The starting design is an antibody Fv set against a ferredoxin from Enterococcaceae. Numbering is sequential along each chain.

Target: MKNCQIIPERCIACGICELVAPNIFEYDDEGIVRFVLEPNAQHQFIPTSEETAVLEAYRKCPVRAIVLDK

Starting design: VH: EVQLVQSGAEVKKPGESLKISCKGSGYDFASYHIAWVRQMPGKGLEWMGMILAFADFTRYSPSFQGQVTISADKSITTAYLQWSSLKASDTAMYYCARPLDKWTQELAYWGQGTLVTVSS VL: DIVMTQTPLSSPVTLGQPASISCRSSQSLVRGSRGNLLSWLQQRPGQPPRLLIYKASNRASGVPDRFSGSGAGTDFTLKISRVEAEDVGVYYCMQDLRVPSTFGGGTKVEIK

The two are predicted to dock like this:
């Protein structure tokens, strides 16, 4: 289980986060990333079943709007 | 105005390679993904895959993974679909398309199509 | 993959009469505040597809108001209030929620 942070201020509405990790990330009406389960949160613990998808979103985000703790 | 202009029709033999193109204009090409859609003769539409040139990010439908390569050249605002070895079953119309918005999937702008015919 | 099922396969219609096309998805297409991520496409004979409706009910730019989309969740409908000769073609629903995007099998609309 990992702690994930999003930095909405960096998000450029590129579409990758939701595309690769749709159970964790979604977009608001302007294409800015947020968490599905807690849309107003900037931190969330990632269940083990979603860690691979979230890691891909982290690696693929061109502006580093997703941060993983460890 | 947003335009997608595809390369012309191709007549090929089985085993030959092919690369077809889709040139985008009228928008920031690298910021929107391009999807490729196949339509076999008399059949419906099949989403093949996509590329977001800004991030060099691709995704393929499982049915097409390993069967084609999707690429782009940002400097000439062009996306490509290519085969290393064509089969007769690759005979189809191929479309490129762009979503309405950068983060959405609805295909709002379409190329005119490239007919690929593969026969011996 | 999300399976999209379209009915009918063929819809012969008298000019000026309504047509109705149904699309069902194997799972809900609702996505937060963005609503139902379902598109309708029109393909006239010999032409590329054209976006008619997005988010289940929003008409794309330049689409006549005789086209309307409705539905939610897993069940969606495209209606043409008065079919015109230019409406002949094949209509597809498409889910915009998950990659790979998937299409319904198509409904051919033709004039009797």
């Amino acid at each position: 289980m990992k702690n994930c942070q999003i930095i909405p201020e960096r998000c450029i509405a590129c579409g990758i986060c939701e595309l690769v990790a749709p159970n964790i990330f979604e977009y608001d009406d302007e294409g800015i990333v947020r968490f599905v389960l807690e849309p107003n949160a900037q931190h969330q613990f990632i269940p083990t079943s979603e860690e691979t998808a979230v890691l891909e979103a982290y690696r693929k985000c061109p502006v580093r709007a997703i941060v993983l703790d460890k | 105005e947003v335009q997608l202009v595809q390369s012309g029709a191709e007549v090929k033999k089985p085993g030959e390679s092919l690369k077809i193109s889709c040139k985008g204009s009228g928008y920031d090409f690298a910021s929107y993904h391009i999807a490729w859609v196949r339509q076999m003769p008399g059949k419906g539409l099949e989403w093949m895959g996509m590329i977001l040139a800004f991030a060099d990010f691709t995704r393929y439908s499982p049915s097409f993974q390993g069967q084609v390569t999707i690429s782009a050249d940002k400097s000439i605002t062009t996306a490509y679909l290519q085969w290393s070895s064509l089969k007769a079953s690759d005979t189809a119309m191929y479309y490129c398309a762009r979503p309405l918005d950068k983060w959405t999937q609805e295909l709002a702008y379409w190329g005119q199509g490239t007919l690929v015919t593969v026969s011996s | 993959d999300i399976v999209m099922t379209q009915t009918p396969l063929s819809s012969p219609v008298t000019l000026g009469q309504p047509a109705s096309i149904s699309c069902r998805s194997s799972q809900s297409l609702v996505r937060g505040s963005r609503g139902n991520l379902l598109s309708w496409l029109q393909q006239r004979p010999g032409q590329p597809p054209r976006l008619l409706i997005y988010k289940a009910s929003n008409r794309a730019s330049g689409v006549p108001d005789r086209f309307s989309g409705s539905g939610a969740g897993t069940d969606f409908t495209l209606k043409i209030s008065r079919v015109e000769a230019e409406d002949v073609g094949v209509y597809y629903c498409m889910q915009d929620l998950r990659v790979p995007s998937t299409f319904g099998g198509g409904t051919k609309v033709e004039i009797k």

The second heavy-chain loop covers a hydrophobic patch around target Ile16, Leu19 and Pro62, while the third lies over Ala13 and Tyr27. The light chain meets a polar edge that includes target Glu18, Asn23 and Asp29. All structures and effects here come from comparing predicted interfaces, not from measurement.

## Candidate 1

The replacements are heavy-chain Leu52 to Val and light-chain Arg34 to Val. The leucine touches target Cys14 and Ile16; the arginine pairs with Glu18 and lies against Tyr27. The bottom line is far poorer predicted binding. No reliable pose emerges, so shortened hydrophobic reach and a lost charge are only possible causes.

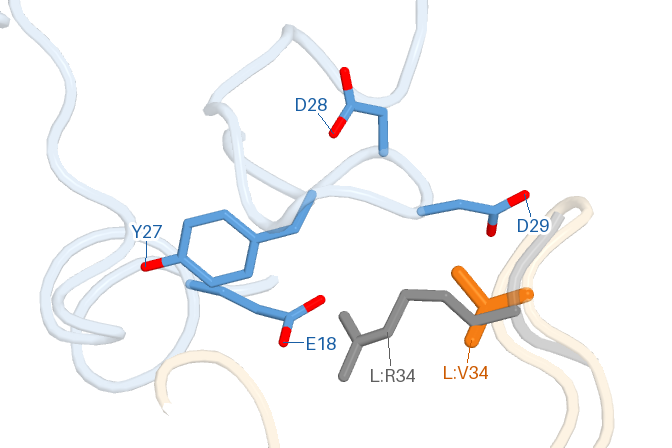
Light-chain Arg34 (gray) to Val (orange), overlaid on the earlier pose, with target Glu18 and Tyr27 (blue). Dashes in these pictures mark polar contacts in a single prediction; the discussion ignores those that don't recur across predictions.

## Candidate 2

Heavy-chain Phe54 to Val alters a contact with target Ile12 and Pro62, and light-chain Arg34 to Asn alters the partner of Glu18. The complex is predicted to form about as readily, so the template stays. Val54 loses contact, but Asn34 hydrogen-bonds to the backbone of target Tyr27, which heavy-chain Thr104 now touches. These gains may offset the missing salt bridge and other losses.

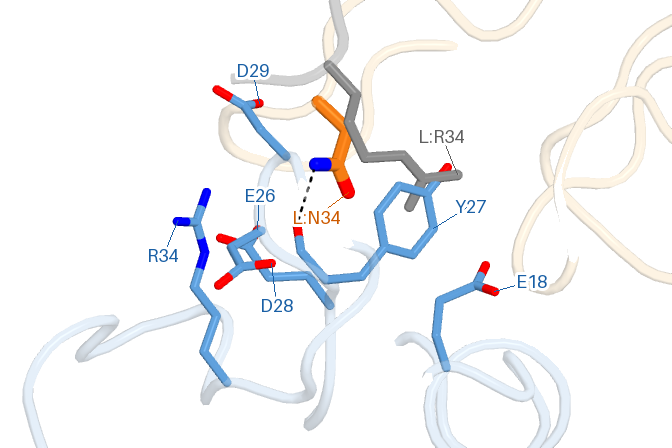
Light-chain Arg34 to Asn, near target Glu18 and Tyr27.

## Candidate 3

Heavy-chain Leu52 to Phe and Phe57 to His accompany light-chain Ser33 to Tyr. Both heavy-chain residues touch target Ile16, with Phe57 also covering Leu19, Val20 and Lys60; the serine hydrogen-bonds to target Asp29 and Arg34. The set seems to hurt predicted binding. The pose is too uncertain to show why.

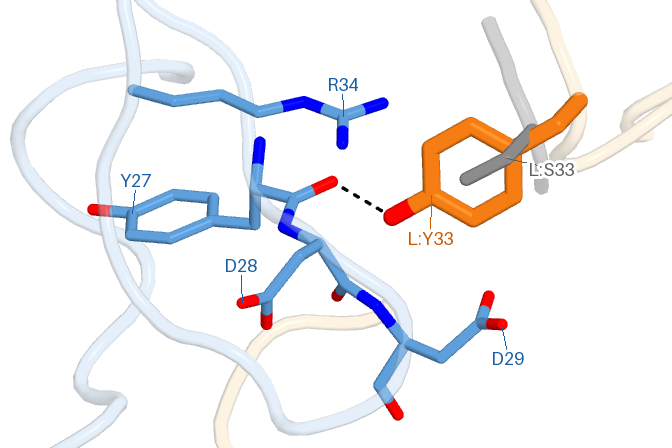
Light-chain Ser33 to Tyr, near target Asp29 and Arg34.

## Candidate 4

The heavy chain takes Phe57 to Asp, Lys102 to Trp and Trp103 to Tyr. Phe57 covers the hydrophobic patch, Lys102 bonds to the target Ile12 backbone, and Trp103 spans target Ala13, Tyr27, Glu30 and Gly31. The computed consequence for complex formation is a large loss. There is no dependable pose, though a carboxylate on a hydrophobic surface is plausibly costly.

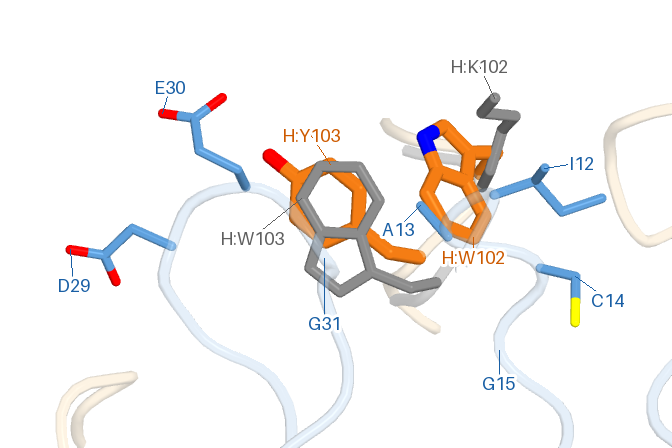
Heavy-chain Trp103 to Tyr and Lys102 to Trp, overlaid on the earlier pose near target Ile12, Ala13 and Glu30.

## Candidate 5

Heavy-chain Leu52 to Asp and Ala55 to Tyr join light-chain Val99 to Pro. The old residues touch target Ile16, Pro62 and Leu19, respectively. Predicted affinity sinks far below the template's. The pose is unresolved; added charge, bulk or backbone constraint could each disturb the nonpolar fit.

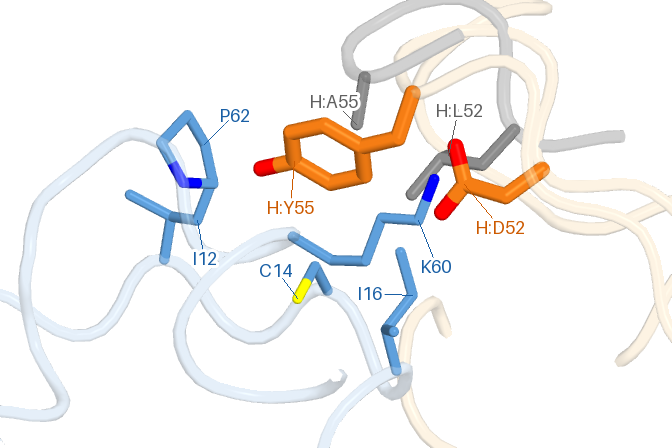
Heavy-chain Ala55 to Tyr and Leu52 to Asp, near target Cys14, Ile16 and Pro62.

## Candidate 6

Heavy-chain Lys102 to Thr comes with light-chain Ser101 to Asn. The lysine bonds to the target Ile12 backbone and touches Ala13; the serine has no steady contact. The net result is improved predicted binding, and this becomes the template. Thr102 hydrogen-bonds to the target Ala13 backbone, while Asn101 stays uninvolved. A short polar side chain may suit this exposed backbone, though neither replacement is tested alone.

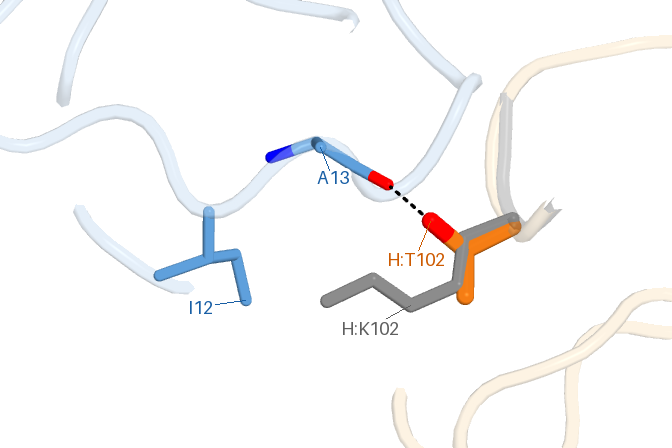
Heavy-chain Lys102 to Thr, near target Ile12 and Ala13.

## Candidate 7

Heavy-chain Thr102 to Tyr changes that new partner of target Ala13. Light-chain Arg98 to Val changes a residue that touches target Pro22 and bonds to Asn23. The modelled complex forms far less readily. Contact with Ala13 and Pro22 persists, but both hydrogen bonds vanish, and heavy-chain Ala55 leaves target Pro62. Trading a backbone bond for a bulky ring may be part of the cost.

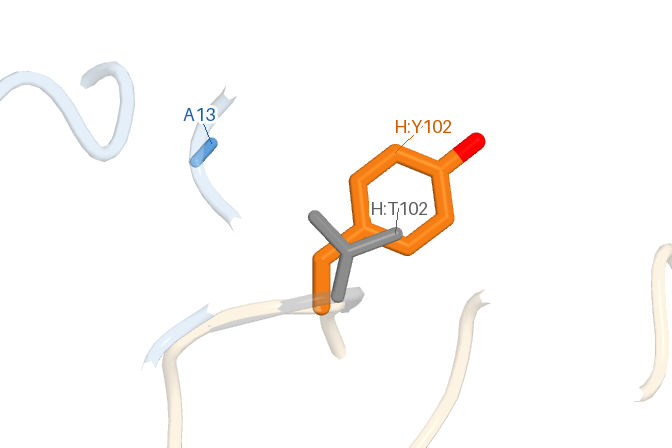
Heavy-chain Thr102 to Tyr, beside target Ala13.

## Candidate 8

Heavy-chain Phe54 to Trp, over target Ile12 and Pro62, is paired with light-chain Arg98 to His, at Pro22 and Asn23. The pair appears to harm predicted binding. Trp54 reaches nothing new, and His98 keeps Pro22 without bonding to Asn23. The larger ring may fit less well, but the contacts do not settle the cause.

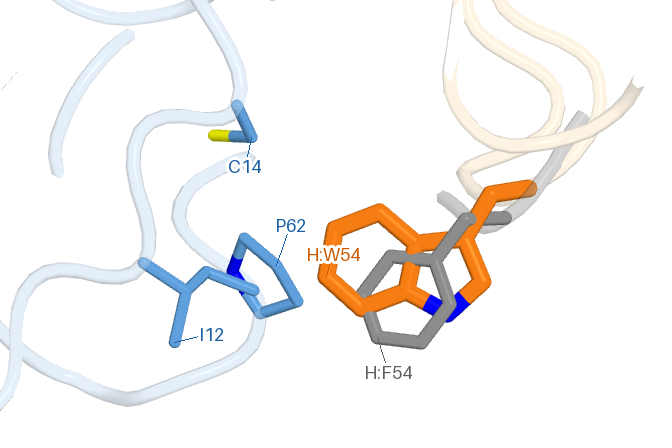
Heavy-chain Phe54 to Trp, near target Ile12, Cys14 and Pro62.

## Candidate 9

The heavy chain takes Ala53 to Pro, Thr58 to Ala and Trp103 to Tyr. Only the tryptophan has steady contacts, including target Ala13 and Tyr27. For complex formation, the prediction is a loss. Tyr103 keeps those partners and adds a bond to the target Asp29 backbone, yet heavy-chain His33 and Ala55 leave target Gly15 and Pro62. A shift in loop shape might be responsible.

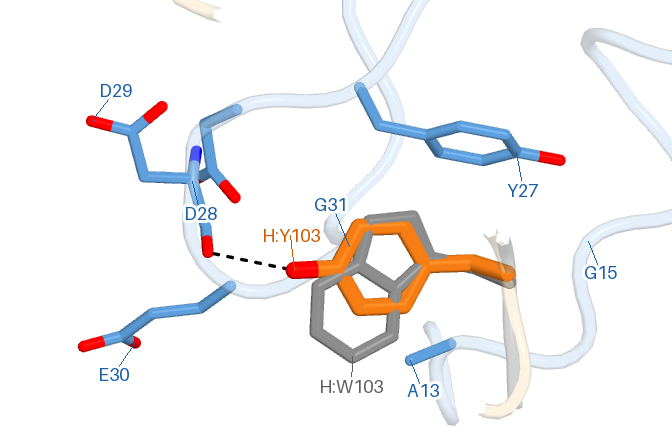
Heavy-chain Trp103 to Tyr, near target Ala13, Tyr27 and Asp29.

## Candidate 10

Heavy-chain Arg59 to Tyr, Trp103 to Ile and Gln105 to Val come together. Arg59 pairs with target Glu56 and touches Leu19, Trp103 covers Ala13, Tyr27, Glu30 and Gly31, and Gln105 grazes Leu19. Affinity is expected to fall below the template's. Tyr59 disengages, Ile103 trades Glu30 and Gly31 for Gly15, and light-chain Ser33 loses its hydrogen bonds. The missing salt bridge and reduced coverage probably contribute.

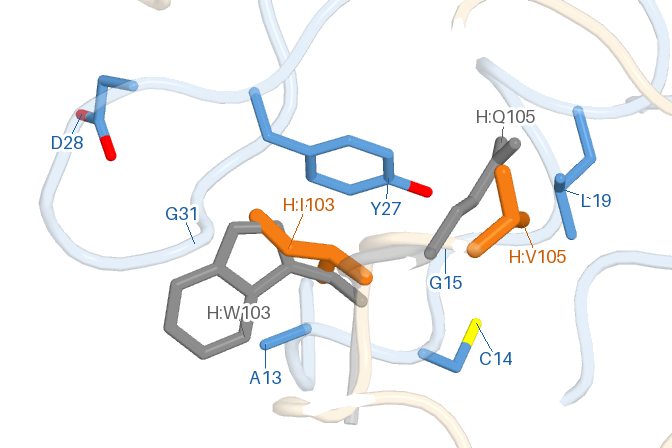
Heavy-chain Trp103 to Ile and Gln105 to Val, near target Gly15, Leu19 and Tyr27.

## Candidate 11

Heavy-chain His33 to Ser and Thr102 to Tyr accompany light-chain Arg34 to Val. In the template, these bond respectively to the target's Cys14 backbone, Ala13 backbone and Glu18 side chain. Overall, modelled binding is much poorer. No trustworthy pose results, perhaps because several polar anchors change at once.

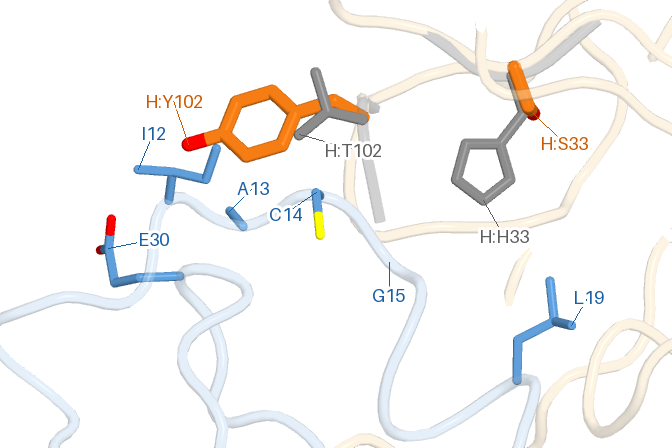
Heavy-chain Thr102 to Tyr and His33 to Ser, overlaid on the earlier pose near target Ala13, Cys14 and Gly15.

## Candidate 12

Heavy-chain Leu52 to Phe and Thr102 to Val alter the packing against target Cys14 and Ile16 and the bond to Ala13. The complex is predicted to form much less readily. Its pose is uncertain, but valine lacks threonine's hydroxyl, and phenylalanine may crowd the patch.

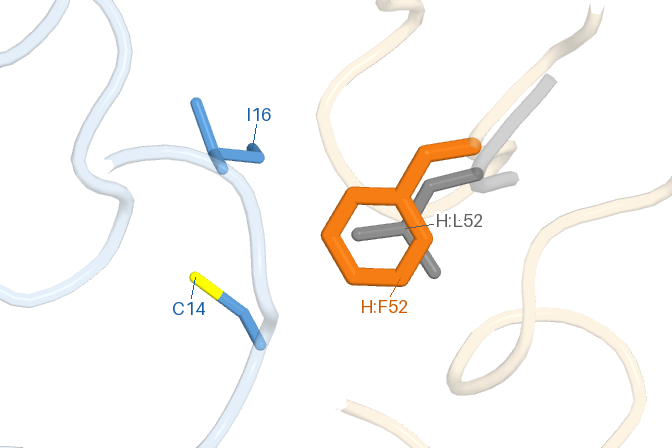
Heavy-chain Leu52 to Phe, near target Cys14 and Ile16.

## Candidate 13

Heavy-chain Phe54 to Met and light-chain Arg98 to Ile revisit the contacts with target Ile12 and Pro62, and with Pro22 and Asn23. They seem not to matter for predicted binding, and the template stays. Met54 keeps the ring's partners, while Ile98 loses contact. This suggests that a flexible hydrophobe can serve at 54 and that the Asn23 bond is dispensable.

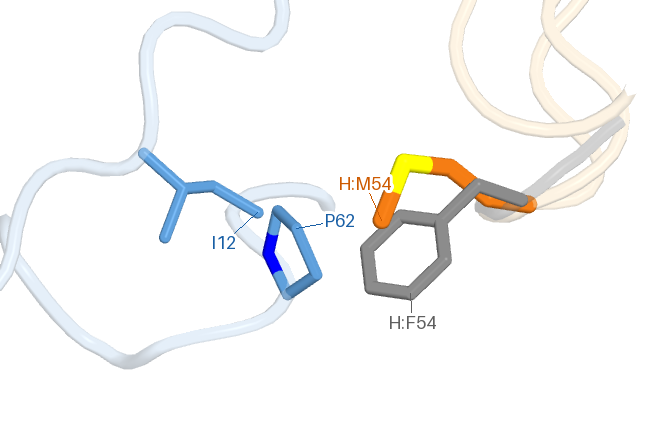
Heavy-chain Phe54 to Met, near target Ile12 and Pro62.

## Candidate 14

The heavy chain takes His33 to Trp, Met50 to Leu and Asp101 to Leu. His33 bonds to the target Cys14 backbone and touches Gly15, Met50 meets Leu19, and Asp101 has no steady partner. The computed consequence is a gain in complex formation, and all three enter the template. Trp33 keeps histidine's contacts and adds target Ile16 and Leu19; Leu50 retains Leu19, and Leu101 remains unengaged. The indole plausibly helps by combining a hydrogen-bond donor with a wider nonpolar face, though its share is not isolated.

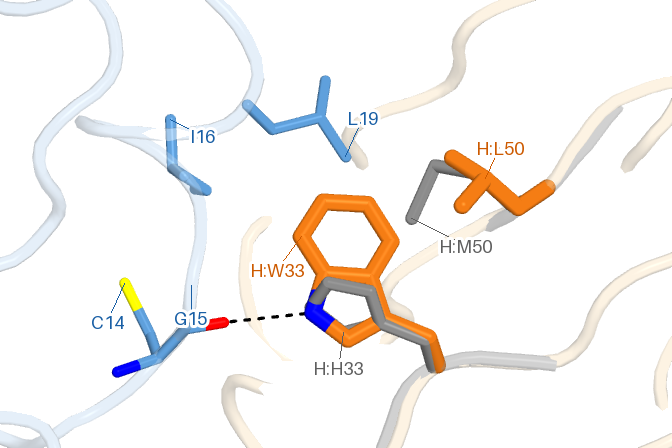
Heavy-chain His33 to Trp and Met50 to Leu, near target Cys14, Ile16 and Leu19.

## Candidate 15

Heavy-chain Phe54 to Gly and Arg59 to Phe change the ring on target Ile12 and Pro62 and the partner of Glu56 and Leu19. Predicted affinity drops below the template's. Neither new residue holds a contact, so lost packing and charge pairing are likely causes.

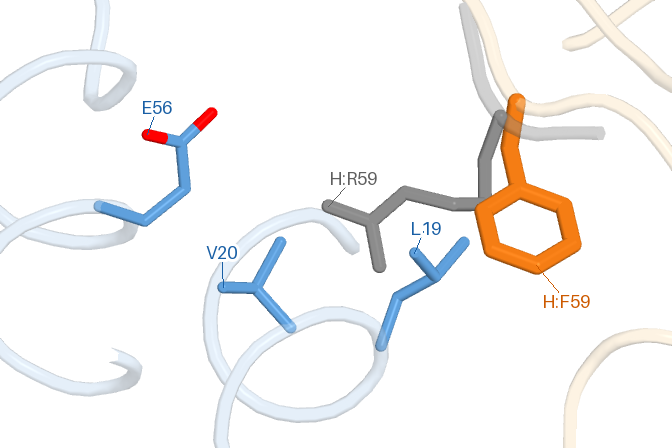
Heavy-chain Arg59 to Phe, near target Leu19, Val20 and Glu56.

## Candidate 16

Light-chain Gly35 to Lys and Leu37 to Pro affect first-loop positions without steady target contacts. The upshot is improved predicted binding, and both are kept. Neither new residue engages the target, but light-chain Ser33 now hydrogen-bonds to target Glu26, and light-chain Arg34 rests against Glu18, while some packing elsewhere lapses. The effect is probably indirect, through loop shape or added positive charge near an acidic surface.

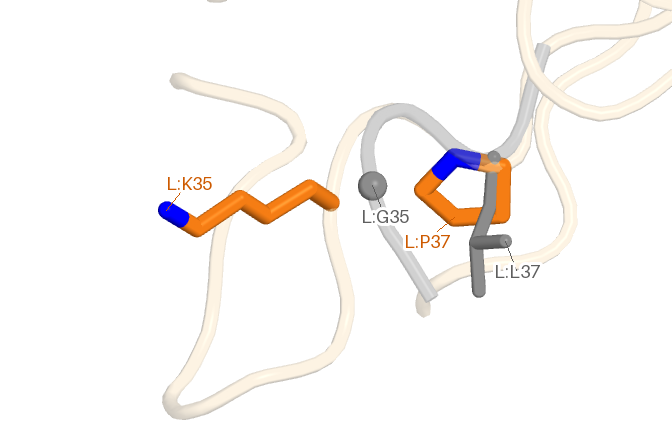
Light-chain Gly35 to Lys and Leu37 to Pro, with no target residue near enough to draw.

## The final design and what the target favors

Candidate 16 is the overall best, with predicted binding far better than the start. It carries heavy-chain Trp33, Leu50, Leu101 and Thr102, and light-chain Lys35, Pro37 and Asn101.

Final design: VH: EVQLVQSGAEVKKPGESLKISCKGSGYDFASYWIAWVRQMPGKGLEWMGLILAFADFTRYSPSFQGQVTISADKSITTAYLQWSSLKASDTAMYYCARPLLTWTQELAYWGQGTLVTVSS VL: DIVMTQTPLSSPVTLGQPASISCRSSQSLVRGSRKNPLSWLQQRPGQPPRLLIYKASNRASGVPDRFSGSGAGTDFTLKISRVEAEDVGVYYCMQDLRVPNTFGGGTKVEIK

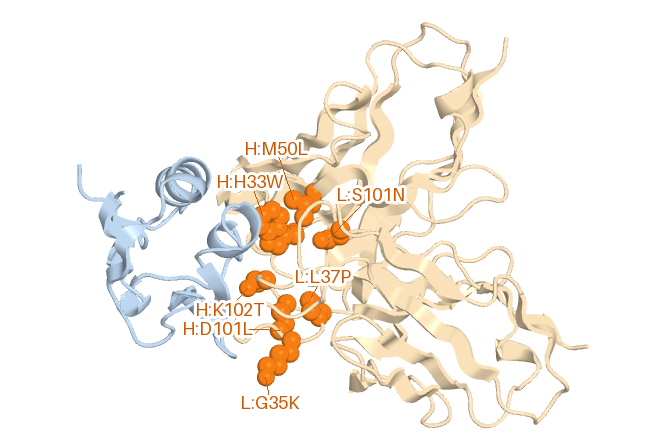
The final complex, with the target pale blue, the binder pale orange and side chains changed from the start as orange spheres.

The predictions favor hydrophobic cover over target Ile16 and Leu19, supplied by heavy-chain Trp33, Leu50, Leu52 and Phe57 and light-chain Val99. Alongside it, they favor hydrogen bonds to the target's Ala13 and Cys14 backbone from heavy-chain Thr102 and Trp33, and the broad ring of heavy-chain Trp103. Acidic target residues get polar partners: heavy-chain Arg59 for Glu56, light-chain Arg31 and Arg34 for Glu18, and light-chain Ser33 for Glu26.

Heavy-chain 54 and light-chain 34 and 98 tolerate some replacements. The predictions argue against changing heavy-chain Leu52, Arg59 or Trp103, making heavy-chain 57 polar, or putting an aromatic or valine at heavy-chain 102. Each of these cautions rests on replacements made in combination.